The target was the crossover junction endodeoxyribonuclease RuvC from Alphaproteobacteria: MRILGLDPSLSSTGWGIIEVESNRMRYVADGYIKTDAKMNIADRLAVIHNCLNEVLAAYRPDEAAIEQVFLNDNPTSTIKLGMARGVVILAPSLFGITVTEYEPNKIKKAVVGVGKAAKNQVETMVKILLPGCRPKNNDSSDALAIAICHFNNRGIRKLGGGS

The starting binder was a nanobody, numbered here sequentially along its chain: QVQLQESGGGLVQAGGSLRLSCAGSGRTSSIVLTAWFRQAPGKEREFVSSILLAGDYTVYRDSVKGRFTIARDNAANAVYLQMNSLKPEDTAVYYCAAKLNLLGPWYWGQGTQVTVSS

The predicted pose of the binder on its target:
Amino acid sequence: MRILGLDPSLSSTGWGIIEVESNRMRYVADGYIKTDAKMNIADRLAVIHNCLNEVLAAYRPDEAAIEQVFLNDNPTSTIKLGMARGVVILAPSLFGITVTEYEPNKIKKAVVGVGKAAKNQVETMVKILLPGCRPKNNDSSDALAIAICHFNNRGIRKLGGGS
Amino acid sequence: QVQLQESGGGLVQAGGSLRLSCAGSGRTSSIVLTAWFRQAPGKEREFVSSILLAGDYTVYRDSVKGRFTIARDNAANAVYLQMNSLKPEDTAVYYCAAKLNLLGPWYWGQGTQVTVSS
């Protein structure tokens, strides 16, 4: 089965895909979706939606994961992130893929063993945990970290009767 | 709490058509997304099609696009799947599923058998 990790951003949405077989994870792919800041917001969201649909069609993930957001001191930045998150949640949902949210500290802890890890520590551990992985940039590396977090936590969530 | 009941399954020859219906009861006004899944013997359950009810936006698995149509029947409070140009590989148990919010769980019907003979 395949897990899609998603790091939403209006300017550069990261995505990463891992394969899960026999309680082991394997790198499949990673990338990012850039939009031009000079475009109006609706067109930027359409780019994210259309590109993410191509990723979903090409790799057919079974489950998806996203980083949880918290309010910050910049309301405009928070609103723009919320818009990008809406599209990023909607696209896999329309393909019948459940999206699970994880706190930032939980994601870092899952990859490096501590919640307050430096950014370079996260990328380094992603490369170690996913042999053969060369992340395209920091956004796709963060997306792979989110997928790894979901791999570590998905077993607990399978106690219910639903799919 | 929503309950779903599929109907319209059966045996059909290749190239034929069937219409599946998904009727809901309970908190049906809260449904935001309805989908069809299918499961062939010995295979994992797979996505077929979905409809986002607040605008009838539809999505299809590539292998059924152009042959299957998902739509809402507002009068019957139901969602249907029109299946045309059926192939033997479409043989499966078809499940209706609904979400009351996109981050929530699926609520499943019991399934209806579709068998396509060659």

The site on the target centred on helical Ile89, Leu90, Ser93, Leu94 and Phe95, continuing through a loop (Gly96 to Thr98) into a strand bearing Val99 and Glu101. Arg60 and Arg85 lay nearby. Nothing was tested at the bench: all structures and binding effects were computed. Each round made replacements in the template, the best binder so far.

## Round 1: L33I/S50G

Binder Leu33 (CDR1) grazed target Ser93 and Leu94, while Ser50 (CDR2) hydrogen-bonded to the Leu94 backbone. The pair brought a large predicted loss. No reliable pose emerged, perhaps because glycine lacks the hydroxyl for that bond.

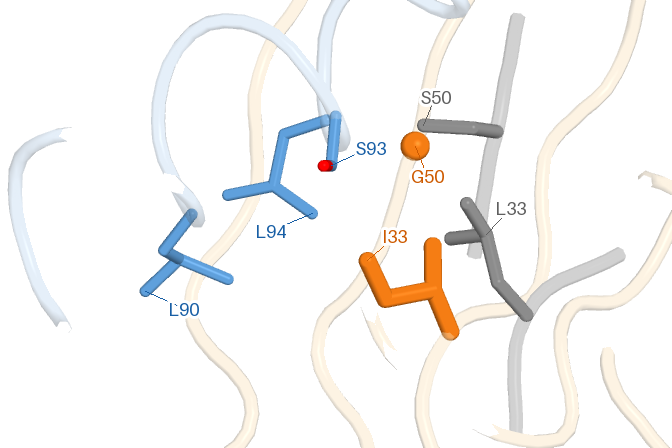
L33I/S50G beside target Leu90, Ser93 and Leu94, with old side chains gray, new ones orange and target residues blue. Each close-up shows one of several predicted models, with close polar atoms joined by dashes; a bond that most other predictions lack is treated as absent in the text.

## Round 2: L53H/W106R

Binder Leu53 (CDR2) had no steady contact; Trp106 (CDR3) rested on target Gly96. Predicted affinity rose, and this became the template. Arg106 hydrogen-bonded to the Gly96 backbone, plausibly outweighing binder Leu52's lost packing on target Leu94. His53 found no steady partner, though its contribution was not isolated.

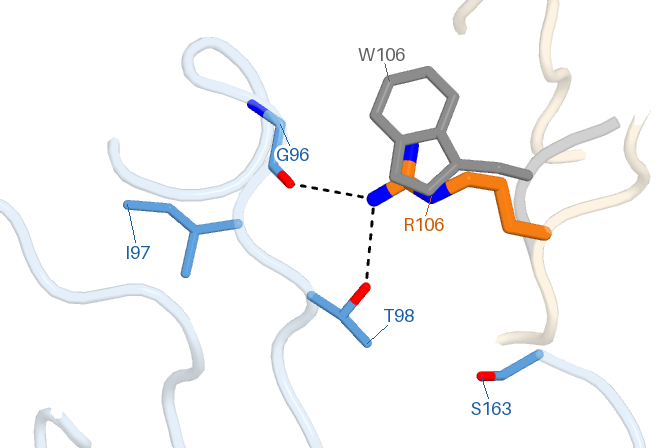
W106R near target Gly96, Ile97 and Thr98.

## Round 3: S50M/L103Y

Binder Ser50 bonded to the target's Leu94 backbone, and Leu103 (CDR3) packed against target Ile89, Val99 and Glu101. The variant scored far below the template and could not be placed confidently. Methionine forfeits the hydroxyl, and tyrosine may fit leucine's niche poorly.

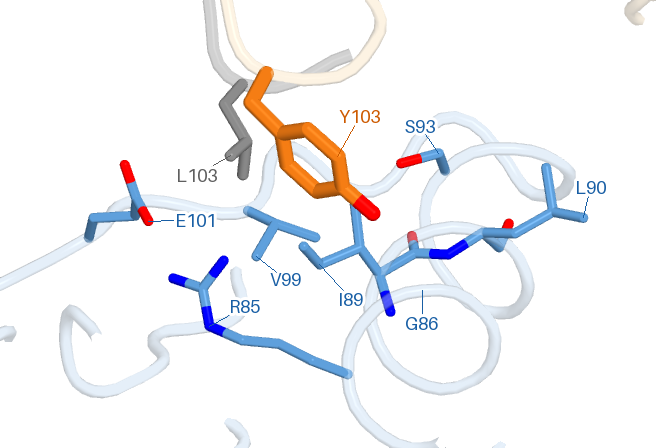
L103Y near target Ile89, Val99 and Glu101, overlaid on the template's pose.

## Round 4: L52Y/V59I/L102W/R106M

In CDR2, Leu52 brushed target Leu90 and Leu94, and Val59 covered Leu94 and Phe95. In CDR3, Leu102 met target Leu90 and Ser93, and Arg106 bonded to Gly96. Predicted affinity fell sharply, leaving no trustworthy pose. Three enlarged side chains and a forfeited hydrogen bond were all possible causes.

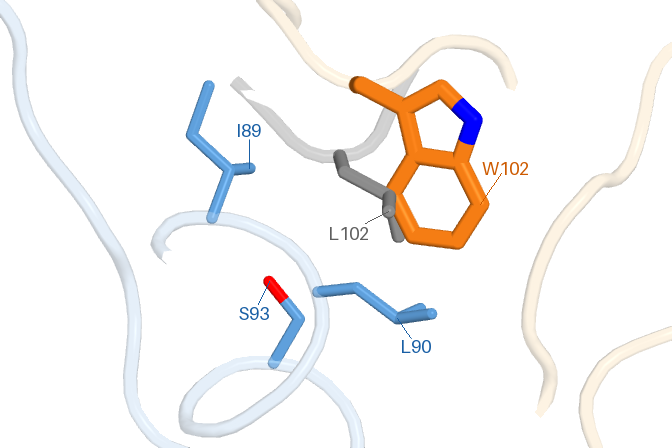
L102W near target Ile89, Leu90 and Ser93, overlaid on the template's pose.

## Round 5: K99N/L102N

Binder Lys99 (CDR3) just reached target Thr98, while Leu102 lay against Leu90 and Ser93. These replacements were expected to hurt badly, and the pose became uncertain. An amide at 102 would probably cover the greasy helix face poorly.

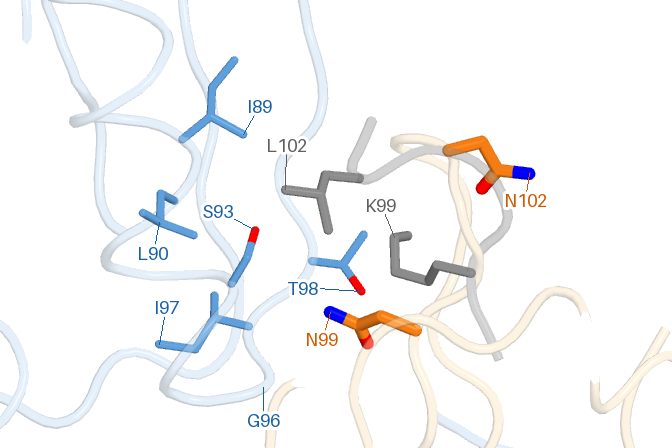
K99N/L102N near target Ile89, Leu90, Ser93 and Thr98.

## Round 6: L33I/N101D

Binder Leu33 skimmed target Ser93 and Leu94; Asn101 (CDR3) had no lasting contact. The result was a predicted gain, and both replacements were kept. Ile33 now packed on Leu94, perhaps aided by its branching nearer the backbone, while Asp101 remained unpaired. With L33I tolerated here, S50G became the likelier culprit in round 1.

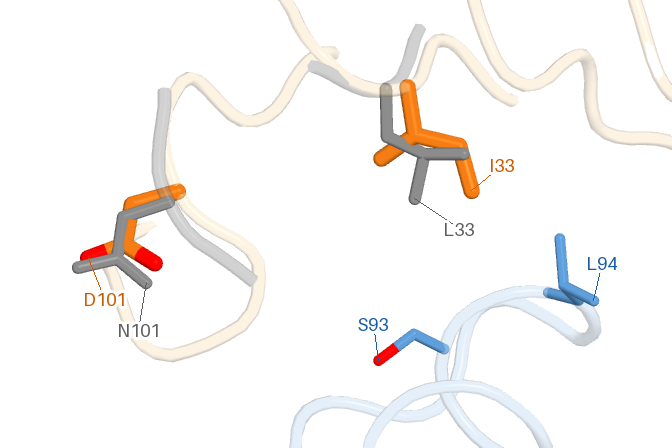
L33I/N101D with target Ser93 and Leu94.

## Round 7: S50F/V59W/K99Y/R106H

Binder Ser50 and Arg106 bonded to the target backbone, Val59 sat on target Leu94 and Phe95, and Lys99 grazed Thr98. The set was predicted to be strongly deleterious, with no dependable pose. Four aromatic rings may have disturbed both the packing and the hydrogen bonds.

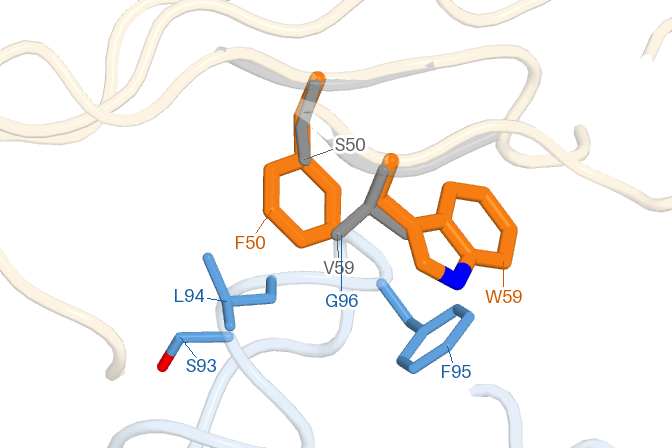
S50F/V59W near target Leu94 and Phe95, overlaid on the template's pose.

## Round 8: S29D/D56G/Y57Q/K99L

Binder Ser29 (CDR1) and Asp56 (CDR2) lacked steady contacts, Tyr57 leaned on target Leu94, and Lys99 grazed Thr98. This variant scored above the template and replaced it.

Gln57 still packed on Leu94, Leu99 brushed target Ser93, and Asp29 and Gly56 stayed unengaged. Packing on Ser93 passed from binder Leu102 to Ile33, and binder Glu44 no longer sat near target Asp62. Relief of that like-charge pairing may have helped, but no single replacement could be credited.

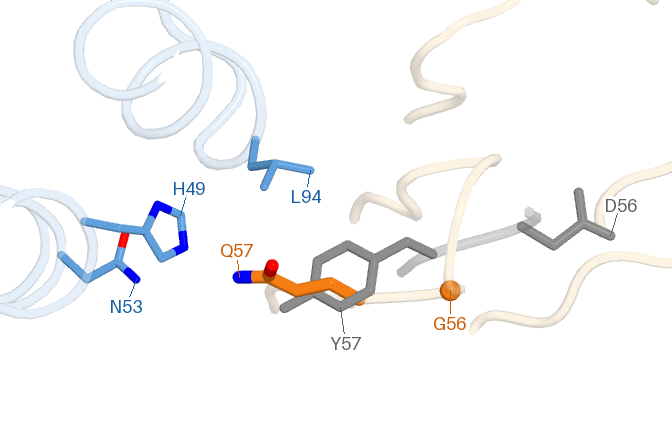
D56G/Y57Q near target His49, Asn53 and Leu94.

## Round 9: I51F/L103I

Binder Ile51 (CDR2) lightly touched target Leu94, and Leu103 packed on Ile89 and Val99. Predicted affinity dropped steeply, and no firm pose remained. Isoleucine is as greasy as leucine, so either shape mattered at 103 or Phe51 was disruptive.

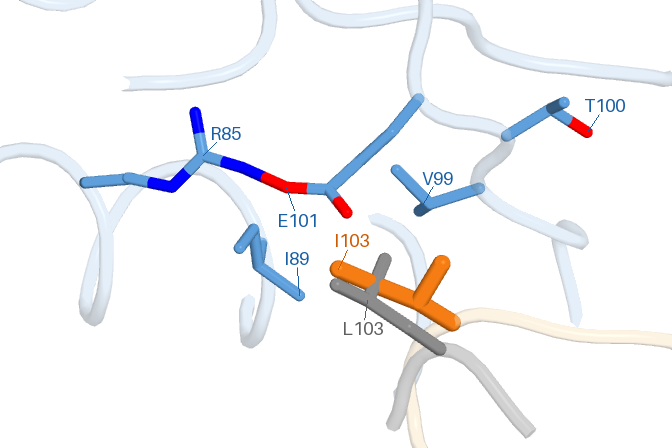
L103I near target Ile89, Val99 and Glu101.

## Round 10: I33T/Q57N

Binder Ile33 and Gln57 both packed on target Leu94, with Ile33 also covering Ser93. A large predicted loss followed. Thr33 and Asn57 only skimmed Leu94, suggesting that these smaller side chains left it poorly buried.

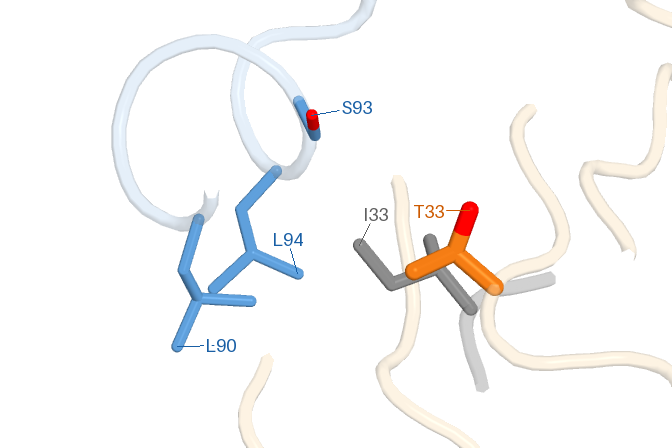
I33T beside target Leu90, Ser93 and Leu94.

## Round 11: L52F/L102R/L103F/R106D

Binder Leu52 brushed target Leu90 and Leu94, Leu102 and Leu103 shared target Ile89, and Arg106 now bonded to both Gly96 and Thr98. The combination scored far below the template, without a credible pose. Aspartate cannot donate to a backbone carbonyl, and Arg102 would bring charge to a nonpolar patch.

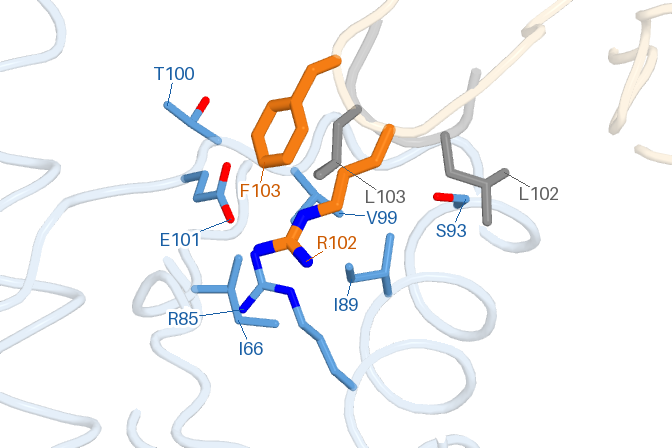
L102R/L103F near target Arg85, Ile89 and Val99, overlaid on the template's pose.

## Round 12: L102M/L103N

Binder Leu102 covered target Ile89 and Leu90; Leu103 covered Ile89 and Val99. Replacing both was expected to hurt greatly, and the binder had no clear placement. Methionine stays hydrophobic, making Asn103 the more obvious suspect, though neither was tried alone.

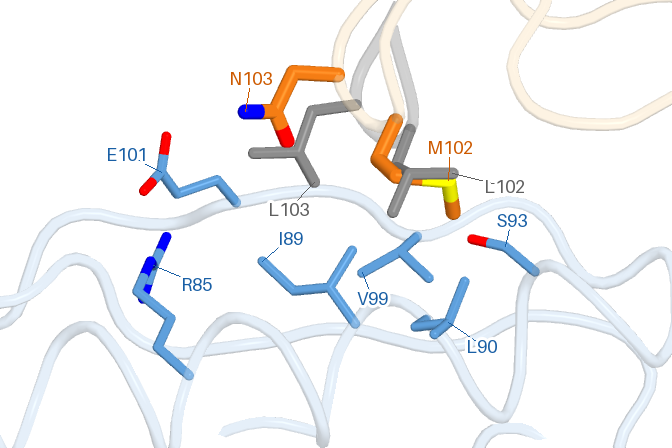
L102M/L103N near target Ile89, Leu90 and Val99, overlaid on the template's pose.

## Round 13: I51L/L103D

Binder Ile51 grazed target Leu94, while Leu103 bridged Ile89 and Val99. Predicted affinity fell a long way, and the pose was unresolved. A carboxylate at 103 would face hydrocarbon and might also repel target Glu101.

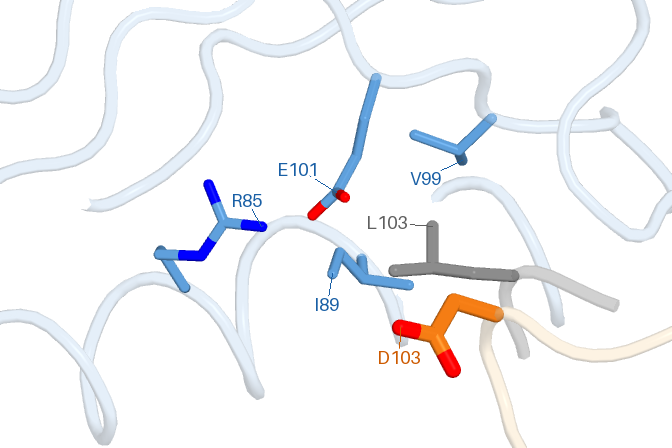
L103D near target Arg85, Ile89, Val99 and Glu101.

## Round 14: S50F/R106H

Binder Ser50 hydrogen-bonded to target Leu94, and Arg106 to Gly96 and Thr98. The pair was predicted to be severely deleterious, again without a secure pose. Phenylalanine has no hydroxyl and histidine lacks arginine's reach, so both anchors may have gone.

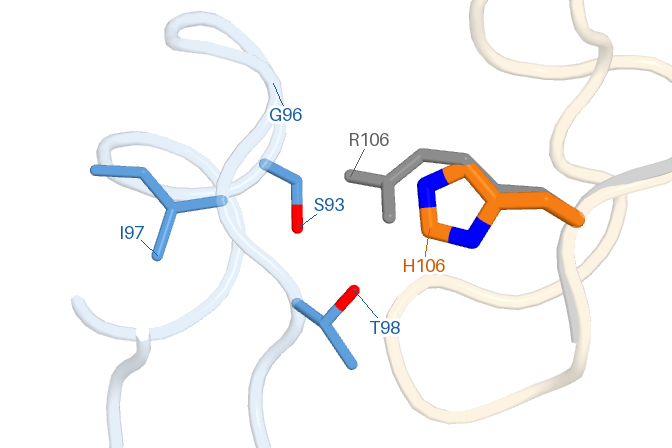
R106H near target Gly96 and Thr98, overlaid on the template's pose.

## Round 15: I33T/L103E

Binder Ile33 lay on target Ser93 and Leu94, and Leu103 on Ile89 and Val99. The predicted loss was heavy, and no convincing complex formed. Both replacements made hydrophobic contacts more polar, which target Arg85 near position 103 apparently could not offset.

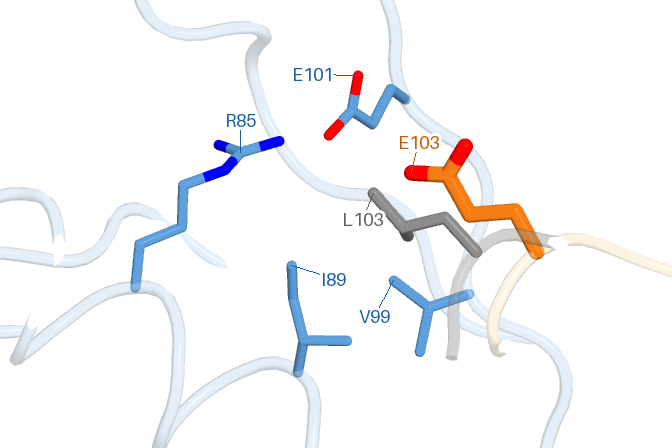
L103E near target Arg85, Ile89, Val99 and Glu101.

## Round 16: L102T/L103H

Together, binder Leu102 and Leu103 covered target Ile89, Leu90 and Val99. The variant scored far below the template and yielded no reliable pose. Threonine and histidine probably matched this patch in neither shape nor polarity.

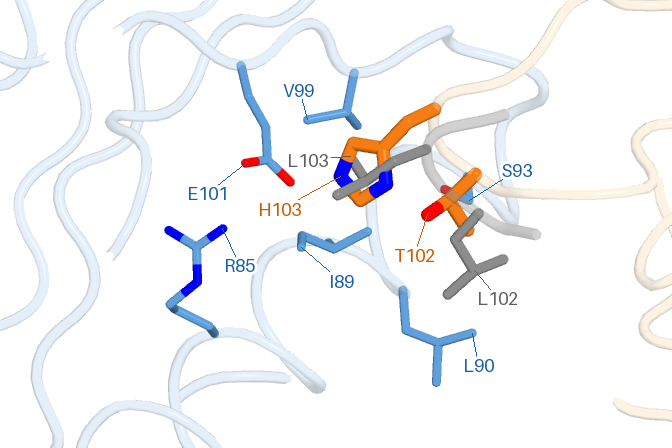
L102T/L103H near target Ile89, Leu90 and Val99.

## Round 17: I33Y/Q57L

Binder Ile33 packed on target Ser93 and Leu94, and Gln57 on Leu94. Predicted affinity fell markedly. Yet both positions kept their packing, Tyr33 added hydrogen bonds to the target backbone at Ser93 and Gly96, and binder Leu102 regained Ser93. The contacts did not explain this result.

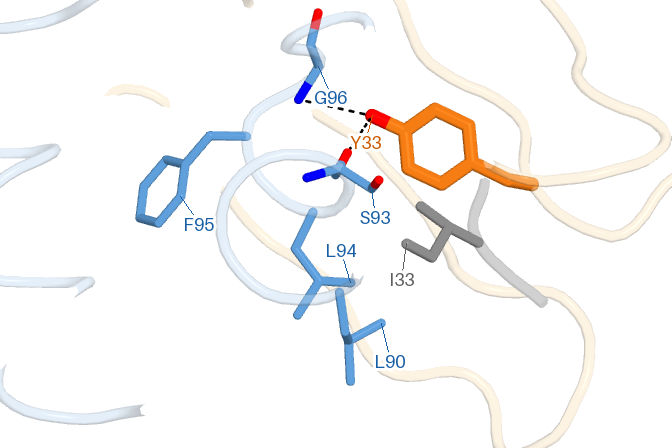
I33Y near target Ser93, Leu94 and Gly96.

## Round 18: L102Y/L103R

Binder Leu102 touched target Ile89 and Leu90, and Leu103 touched Ile89 and Val99. This produced a large predicted loss and no confident placement. Both new side chains are larger and more polar, and Arg103 might also repel target Arg85.

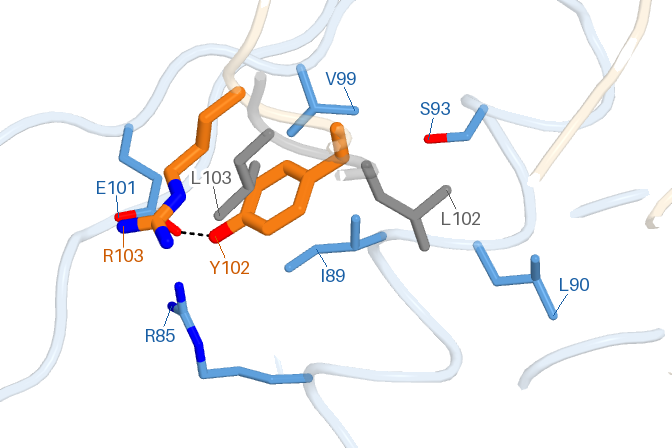
L102Y/L103R near target Arg85, Ile89, Leu90 and Val99.

## What the target wants

The best design was the round 8 template: QVQLQESGGGLVQAGGSLRLSCAGSGRTDSIVITAWFRQAPGKEREFVSSILHAGGQTVYRDSVKGRFTIARDNAANAVYLQMNSLKPEDTAVYYCAALLDLLGPRYWGQGTQVTVSS

It carried S29D/L33I/L53H/D56G/Y57Q/K99L/N101D/W106R and scored far above the start, with moderate confidence in its predicted interface.

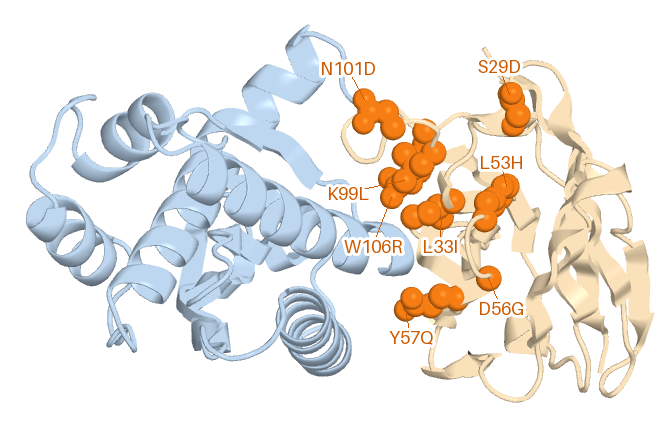
The final complex, with the target pale blue, the binder pale orange and side chains differing from the start as orange spheres.

The predictions favored moderately sized aliphatic side chains on the target's hydrophobic patch: Leu102 and Leu103 over Ile89, Leu90 and Val99, and Ile33 and Val59 around Leu94, joined by Gln57. Framework Phe37 and Phe47 covered target Gly96, with Phe47 also meeting Phe95.

They also favored polar anchors: the small hydroxyl of binder Ser50 on the target's Leu94 backbone, and the long donor Arg106 reaching Gly96 and Thr98. At the edge, binder Asp62 formed a salt bridge with target Arg60.

Every variant that replaced Ser50, Leu102, Leu103 or an installed Arg106 brought a large predicted loss, as did those with threonine or tyrosine at 33. Because replacements always came in groups, individual blame remained an inference. On that basis, the predictions favored keeping charge and extra bulk off the leucine pair, preserving both anchors, and making further changes mostly at the periphery.